# Fitting a minibinder to a GSKIP domain-containing protein

How can a binder cover oily and aromatic side chains without stranding the charged groups beside them away from water? That is the problem posed by this mostly helical site on a GSKIP domain-containing protein from Brachycera. All structures and binding effects described here are inferred by computation, and none is measured.

Target sequence: MENNVNIHPQDEEIIDWRDEAIAIINDVKPHVSEVFISEKLESNNFHIFLNLRTLENRKCCVKVSGSGFQIAGEEYDTTDALTENPEDVFETPYALLTTISEGYVQSFASKLAERMNALA

Starting minibinder, 83 residues: SRSRRGRTYLARRGPGGPSFSQVLFDIVDELAPRRGELTLDEMEEEYMRRFYRAADRYGLSESDAEFFASIARAKFAELKARQ

Here is the predicted structure of the unmutated complex.
Amino acid sequence: MENNVNIHPQDEEIIDWRDEAIAIINDVKPHVSEVFISEKLESNNFHIFLNLRTLENRKCCVKVSGSGFQIAGEEYDTTDALTENPEDVFETPYALLTTISEGYVQSFASKLAERMNALA
Amino acid sequence: SRSRRGRTYLARRGPGGPSFSQVLFDIVDELAPRRGELTLDEMEEEYMRRFYRAADRYGLSESDAEFFASIARAKFAELKARQ
């Protein structure tokens, strides 16, 4: 969409969901057991799926889209838990992880606290 | 068909930018050499100022930002209690 008359009018905001997924993965990877793009569930111009295992060893599949982050399934490569309820969509990966993983919270808190010991 | 309301996480942080966690750790690493020059109260004030700027830049909701802030506040309180 054209936001400026001196910008090429055919330029459109196109989301590369694999690039978005890679950025999300790199951000949360230190605080989860594993996280990776689902290769079994198809991505498209509107969404991508991530498989995630928490530090508590709990698995889920996360749908990532323009709407945000939603638990799609309670196992890798599944979508049987998806709902159409907007209350089930998290705006950030942090909101999702803080809700489902105490281990995420403790890992982040522990690493930050360790760094902060240098302040004293 | 495309909406600007649905800006992605990548668009907010910028391509190749540091993770939110890395930004927070960098704030701490930048303050650590100022030990002895700044009190812990002054360090906390500076940390929180930089933290909220980062939280806004990375698009954290108010509740997410306050959650991460509470972690740091608790640690600052612990450090102050040791003095």

Each variant is made from the running best and compared with it, and its changes carry forward only if it becomes the new running best. Changes are always in the binder, and the target's residues are marked as such.

## Lys75Tyr

Lys75, in helix 4, lies against target Ala113 and Met116 and hydrogen-bonds to target Asn117. What does tyrosine do here?

The variant ties with the starting design by the score. Tyr75 keeps the same contacts, suggesting that either side chain can supply a nonpolar body with a polar tip.

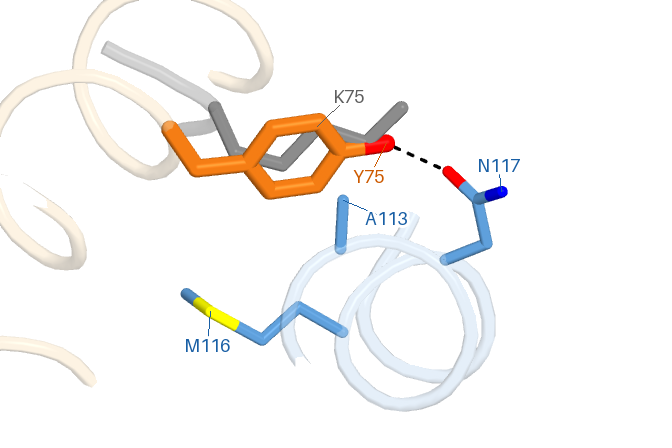
Lys75Tyr beside target Ala113, Met116 and Asn117, with the old side chain gray, the new one orange and target residues blue. Each close-up shows one of several predicted models, with close polar atoms joined by dashes; only those that persist from model to model count as bonds in the text.

## Leu31Lys/Ala32Gln

In helix 2, Leu31 grazes target Leu119 and Ala32 rests on target Ala118. How do long polar replacements fare?

They are inferior by the score. Neither holds a steady contact, and binder Val28 loses target Leu119. This nonpolar end of the target probably offers them few partners.

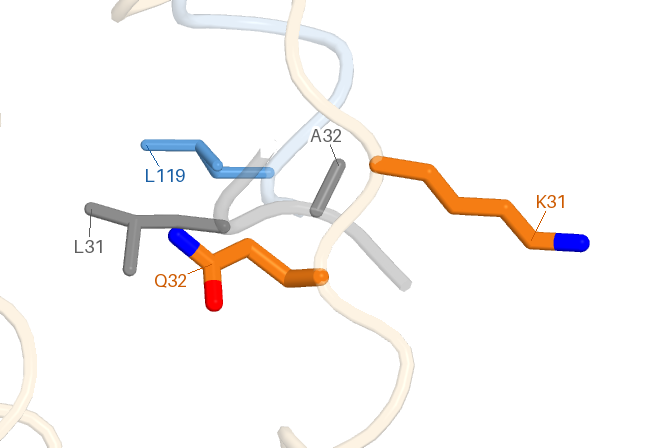
Leu31Lys/Ala32Gln near target Leu119, with the old binder laid onto the new pose.

## Thr8Ser/Ser21Thr

Loop residue Thr8 brushes target Ile15, Trp17 and Glu20, while Ser21 in helix 2 meets target Phe108. What follows when one loses a methyl group and the other gains one?

The score rates this variant superior, making it the running best. Ser8 has no lasting contact, whereas Thr21 keeps target Phe108 and adds a hydrogen bond to target Asp27. Threonine plausibly suits this boundary between ring and charge, though neither change is tested alone.

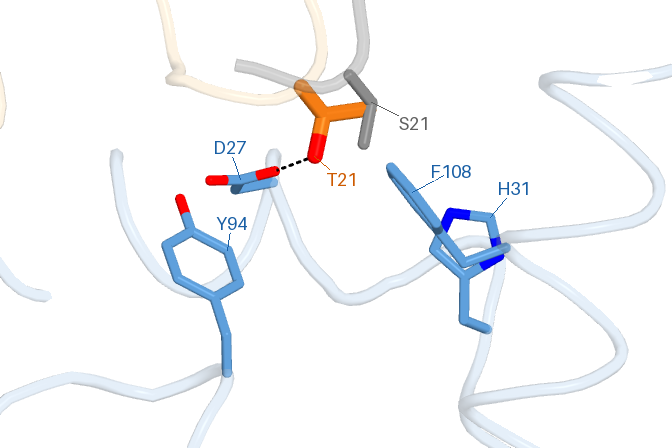
Ser21Thr among target Asp27, His31, Tyr94 and Phe108.

## Phe25Tyr/Asp64Leu

Phe25 in helix 2 lies across target Lys111, Leu112 and Arg115. Asp64 in helix 4 hydrogen-bonds to target Thr92 and touches target Ala95. What comes of adding a hydroxyl and removing a charge?

The result is level by the score. Tyr25 loses target Lys111, and binder Thr21 loses target Phe108, while Leu64 meets target Tyr94, Ala95 and Thr98. Gains and losses may cancel.

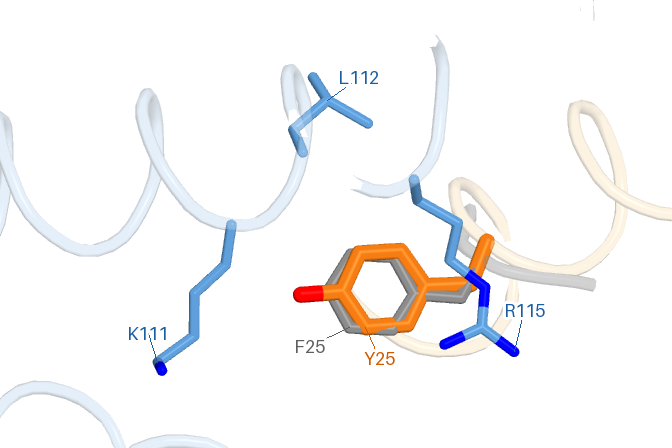
Phe25Tyr beside target Lys111, Leu112 and Arg115.

## Leu24Phe/Leu79Ala

Leu24 in helix 2 only skims target Phe108, and Leu79 in helix 4 touches target Ala120. What if the first grows and the second shrinks?

By the score, the pair is far inferior. Phe24 settles against target Phe108 and Ala79 keeps its partner, but binder Ala32 and Arg35 lose packing at the target's end. Disturbed packing between the binder's helices might contribute, since the contacts hardly explain so large a drop.

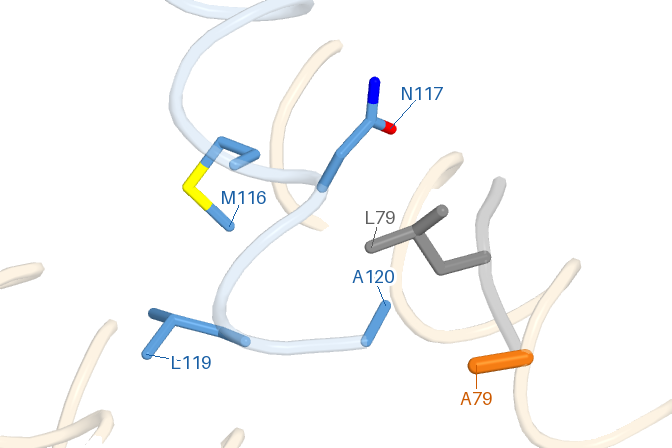
Leu79Ala near target Met116, Asn117, Leu119 and Ala120.

## Asp64Leu

Asp64 still hydrogen-bonds to target Thr92 and rests on target Ala95. What does leucine do unaccompanied?

It leaves the design about equal by the score. Leu64 covers target Tyr94, Ala95 and Thr98, but this packing may only repay the lost hydrogen bond and binder Ile71's lost contact with target Phe108.

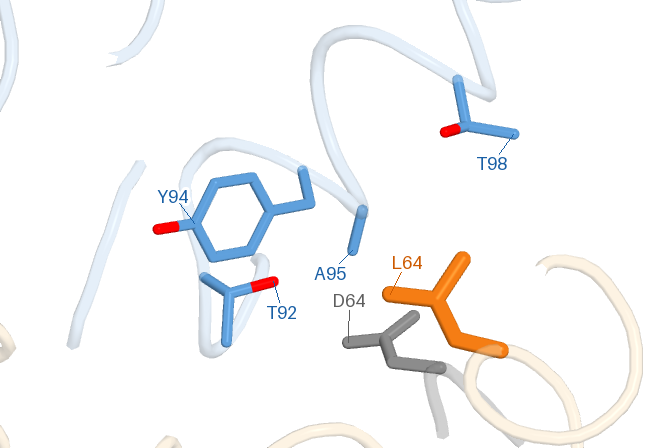
Asp64Leu beside target Thr92, Tyr94, Ala95 and Thr98.

## Pro15Arg/Phe25Leu

Pro15, in a loop, scarcely reaches target Glu20, and Phe25 spans target Lys111, Leu112 and Arg115. How do arginine and leucine compare?

The score hardly separates this variant from the running best. Arg15 forms a salt bridge with target Asp19, and Leu25 keeps the ring's partners. Salt bridges often barely repay the cost of shedding water, which may apply here.

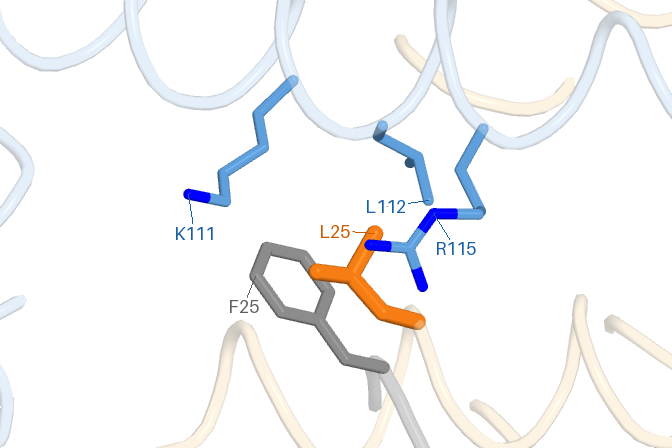
Phe25Leu against target Lys111, Leu112 and Arg115.

## Phe25Tyr/Phe51Asn

Phe25 touches target Lys111, Leu112 and Arg115, while Phe51 in helix 3 has no regular target partner. What happens when both become more polar?

This variant is superior by the score and becomes the running best. Tyr25 adds target Phe108 to the existing partners, and Asn51 stays off the interface. Broader ring packing may help, but tyrosine was also part of an earlier tie, so an indirect effect of Asn51 is possible too.

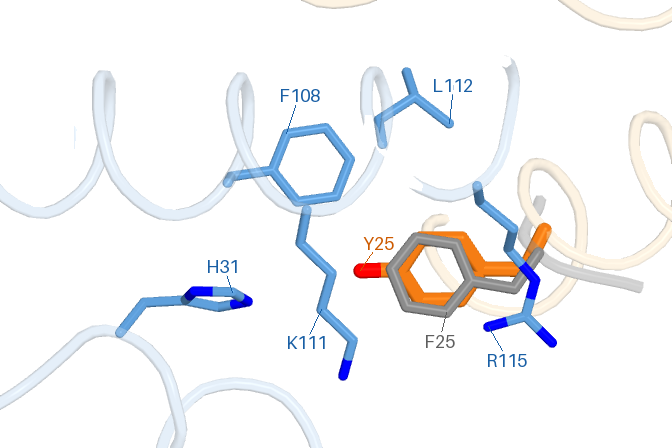
Phe25Tyr among target His31, Phe108, Lys111, Leu112 and Arg115.

## Arg35Lys/Leu60Arg

Arg35 hydrogen-bonds to the backbone of target Ala118 and lies along target Leu119 and Ala120. Leu60 touches target Thr92. How does the design respond to changing these loop residues?

It comes out far inferior by the score. Lys35 keeps similar contacts, and Arg60 gains a salt bridge to target Asp27 and a hydrogen bond to target Tyr94. However, binder Tyr9 loses its packing against that tyrosine, and binder Leu10 leaves target Trp17 and Ile24. The new arginine may displace helix 1.

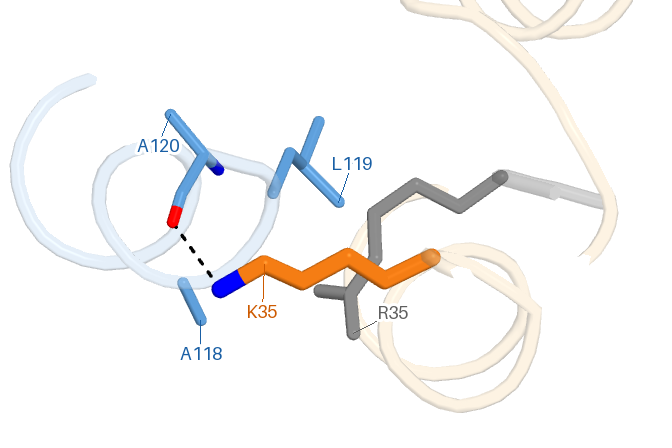
Arg35Lys beside target Ala118, Leu119 and Ala120.

## Arg2Asn/Asp64Ser

Loop residue Arg2 has no stable target contact, while Asp64 engages target Thr92 and Ala95. Does making both neutral matter?

By the score, little changes. Asn2 stays unengaged, and Ser64 hydrogen-bonds to target Glu91 instead. One polar contact seems to stand in for another.

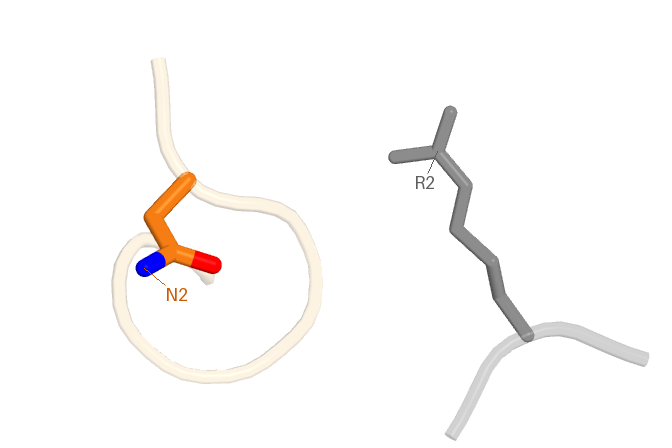
Arg2Asn, with the old binder laid onto the new pose and no target residue near enough to draw.

## Tyr9Met/Tyr25Phe

Tyr9 in helix 1 covers target Thr92, Pro93 and Tyr94, hydrogen-bonding to the last. Tyr25 meets target Phe108, Lys111, Leu112 and Arg115. What is the effect of replacing both tyrosines?

The score marks the variant as inferior. Phe25 keeps the same partners, but Met9 shifts toward target Glu20, giving up target Thr92, Pro93 and the hydrogen bond to target Tyr94. Binder Leu10 also loses nonpolar partners. This points to helix 1, without excluding a role for the hydroxyl of Tyr25.

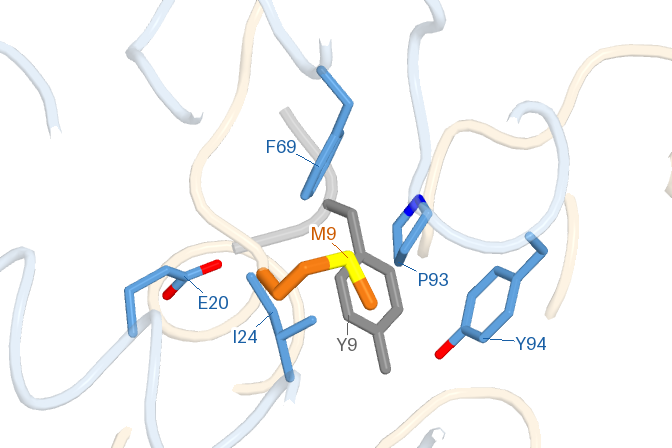
Tyr9Met near target Glu20, Ile24, Phe69, Pro93 and Tyr94, with the old binder laid onto the new pose.

## Phe68Leu/Ile71Ala

In helix 4, Phe68 sits against target Tyr94 and Phe108, and Ile71 against target Phe108 and Ala109. How do smaller side chains perform?

Together they are far inferior by the score. Leu68 retains only target Phe108, and Ala71 just grazes target Ala109. They probably leave the aromatic center of the site poorly covered.

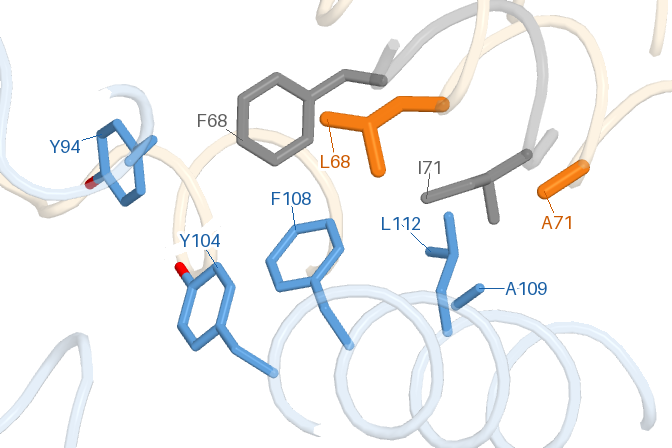
Phe68Leu/Ile71Ala facing target Tyr94, Tyr104, Phe108, Ala109 and Leu112.

## Asp64Leu

Asp64 still contacts target Thr92 and Ala95, but the binder now carries Tyr25 and Asn51. How does leucine fare in this setting?

Here it is superior by the score and joins the running best. Leu64 lies against target Thr92, Tyr94 and Ala95, with no contact lost elsewhere. Both earlier Leu64 variants lost a contact with target Phe108, so the benefit of this nonpolar packing seems to depend on the rest of the binder.

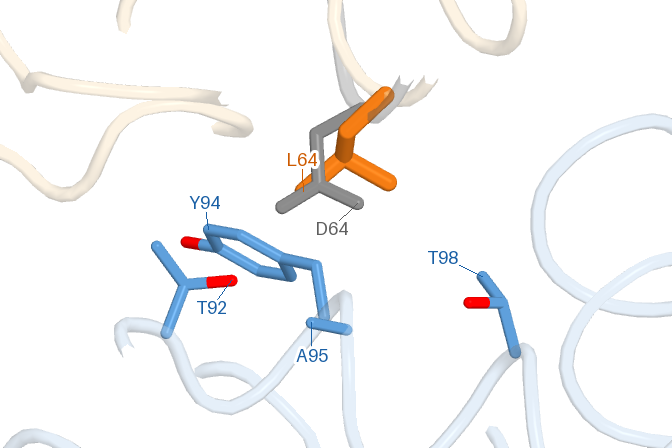
Asp64Leu among target Thr92, Tyr94, Ala95 and Thr98.

## Val28Ile

Val28 in helix 2 nestles among target Arg115, Met116 and Leu119. What does an extra carbon do?

The two designs are comparable by the score. Ile28 also reaches target Leu112, but binder Tyr25 loses target Phe108 and Lys111, perhaps because these neighbors compete for room.

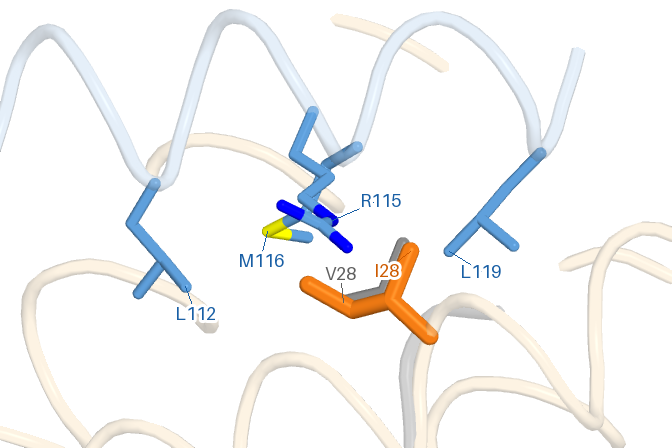
Val28Ile beside target Leu112, Arg115, Met116 and Leu119.

## Val28Leu/Arg35Ile

Val28 touches target Arg115, Met116 and Leu119, while Arg35 lies along target Leu119 and Ala120, bonding to the latter's backbone. What do leucine and isoleucine bring?

They yield a tie by the score. Leu28 keeps valine's partners, and Ile35 holds only target Leu119, suggesting that the backbone hydrogen bond is dispensable.

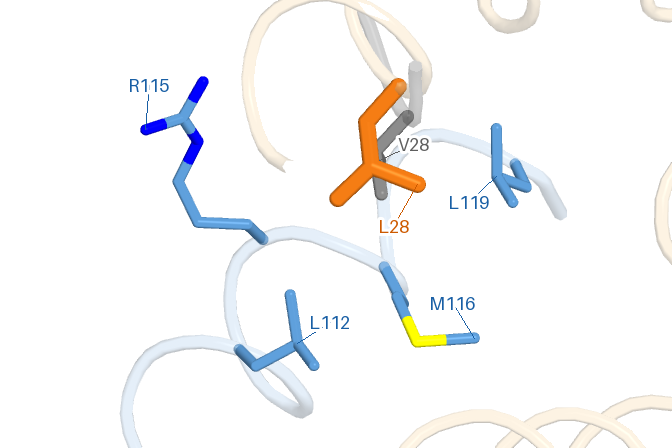
Val28Leu beside target Leu112, Arg115, Met116 and Leu119.

## Ser19Trp/Thr21Leu

Loop residue Ser19 touches target Asp27. Thr21 hydrogen-bonds to that aspartate and contacts target Tyr94 and Phe108. What if both become larger and oilier?

The outcome is far inferior by the score. Trp19 meets target Ala23 and Asp27, and Leu21 meets target His31, Tyr104 and Phe108. The hydrogen bond disappears, as does binder Arg13's salt bridge to target Glu20. Covering a carboxylate while removing its partner is a likely cost.

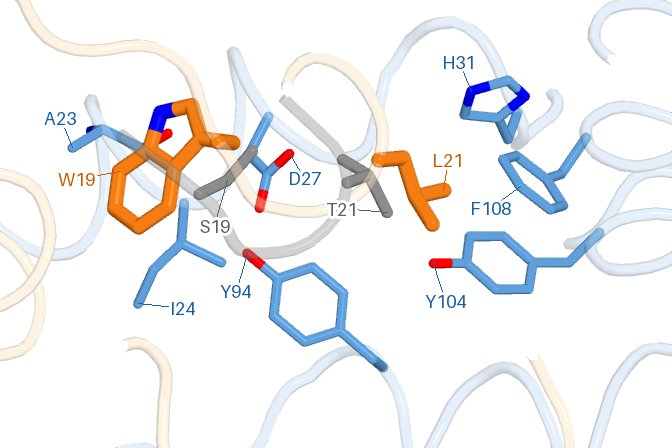
Ser19Trp/Thr21Leu among target Ala23, Asp27, His31, Tyr104 and Phe108.

## Ser19Ala/Phe20Tyr

Ser19 adjoins target Asp27, and Phe20 in helix 2 leans on target Tyr94. What comes of moving a hydroxyl from one position to the next?

This proves inferior by the score. Both keep their partners, and Tyr20 adds a backbone hydrogen bond to target Tyr94. Yet binder Tyr9 loses target Thr92, and binder Leu10 loses target Trp17 and Ile24, so a shifted helix 1 may outweigh the gain.

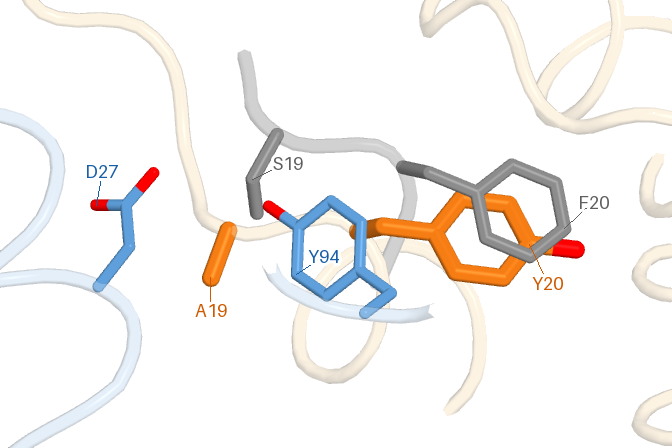
Ser19Ala/Phe20Tyr beside target Asp27 and Tyr94.

## Thr21Lys/Leu64Gln

Thr21 links target Asp27, Tyr94 and Phe108, while Leu64 covers target Thr92, Tyr94 and Ala95. How do a positive charge and an amide fit?

The score places this variant far inferior to the running best. Lys21 forms a salt bridge with target Asp27, but Gln64 only brushes target Ala95 and Thr98, and binder Arg13 and Tyr25 lose contacts. The new charge pair apparently cannot offset these losses.

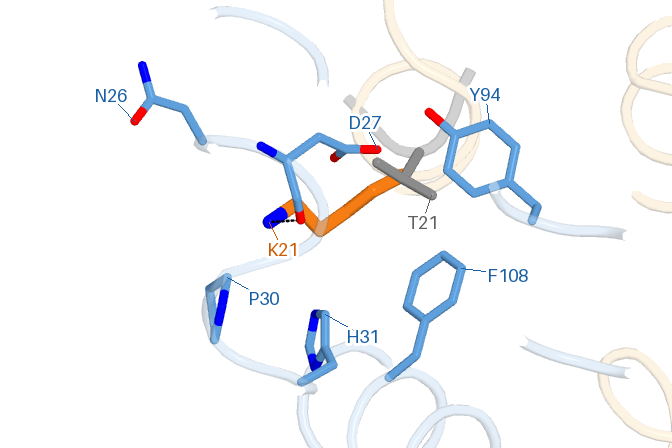
Thr21Lys near target Asn26, Asp27, Pro30, His31, Tyr94 and Phe108.

## What the target asks of a binder

The overall best design carries Thr8Ser/Ser21Thr/Phe25Tyr/Phe51Asn/Asp64Leu. It is far superior to the start by the score, and its interface is predicted with confidence.

Final sequence: SRSRRGRSYLARRGPGGPSFTQVLYDIVDELAPRRGELTLDEMEEEYMRRNYRAADRYGLSESLAEFFASIARAKFAELKARQ

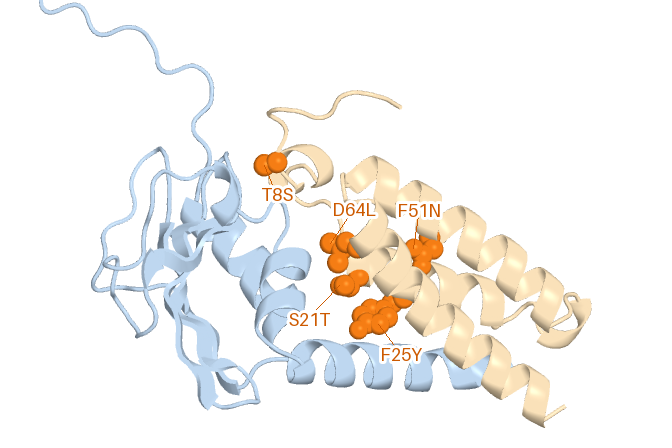
The final complex, with the target pale blue, the binder pale orange and side chains that differ from the start as orange spheres.

The predictions favor bulky nonpolar cover for target Tyr94 and Phe108, supplied by binder Phe20, Phe68 and Ile71, with Tyr25 and, in this setting, Leu64 alongside. Binder Val28, Leu40, Met43 and Phe76 extend that cover over target Met116 and Leu119. At the polar edge, they favor a compact hydrogen-bond donor, binder Thr21, beside target Asp27. They also favor keeping binder Tyr9 on target Thr92 through Tyr94, and binder Leu10 on target Trp17 and Ile24.

Binder positions 25, 28 and 75 tolerate some alternatives that preserve their packing. Judging from paired changes, the predictions disfavor shrinking positions 68 and 71, enlarging 24 while trimming 79, putting large side chains at 21, and placing long polar ones at 31 and 32. Nor do they reward a new salt bridge or hydrogen bond that comes at the expense of neighboring nonpolar contacts.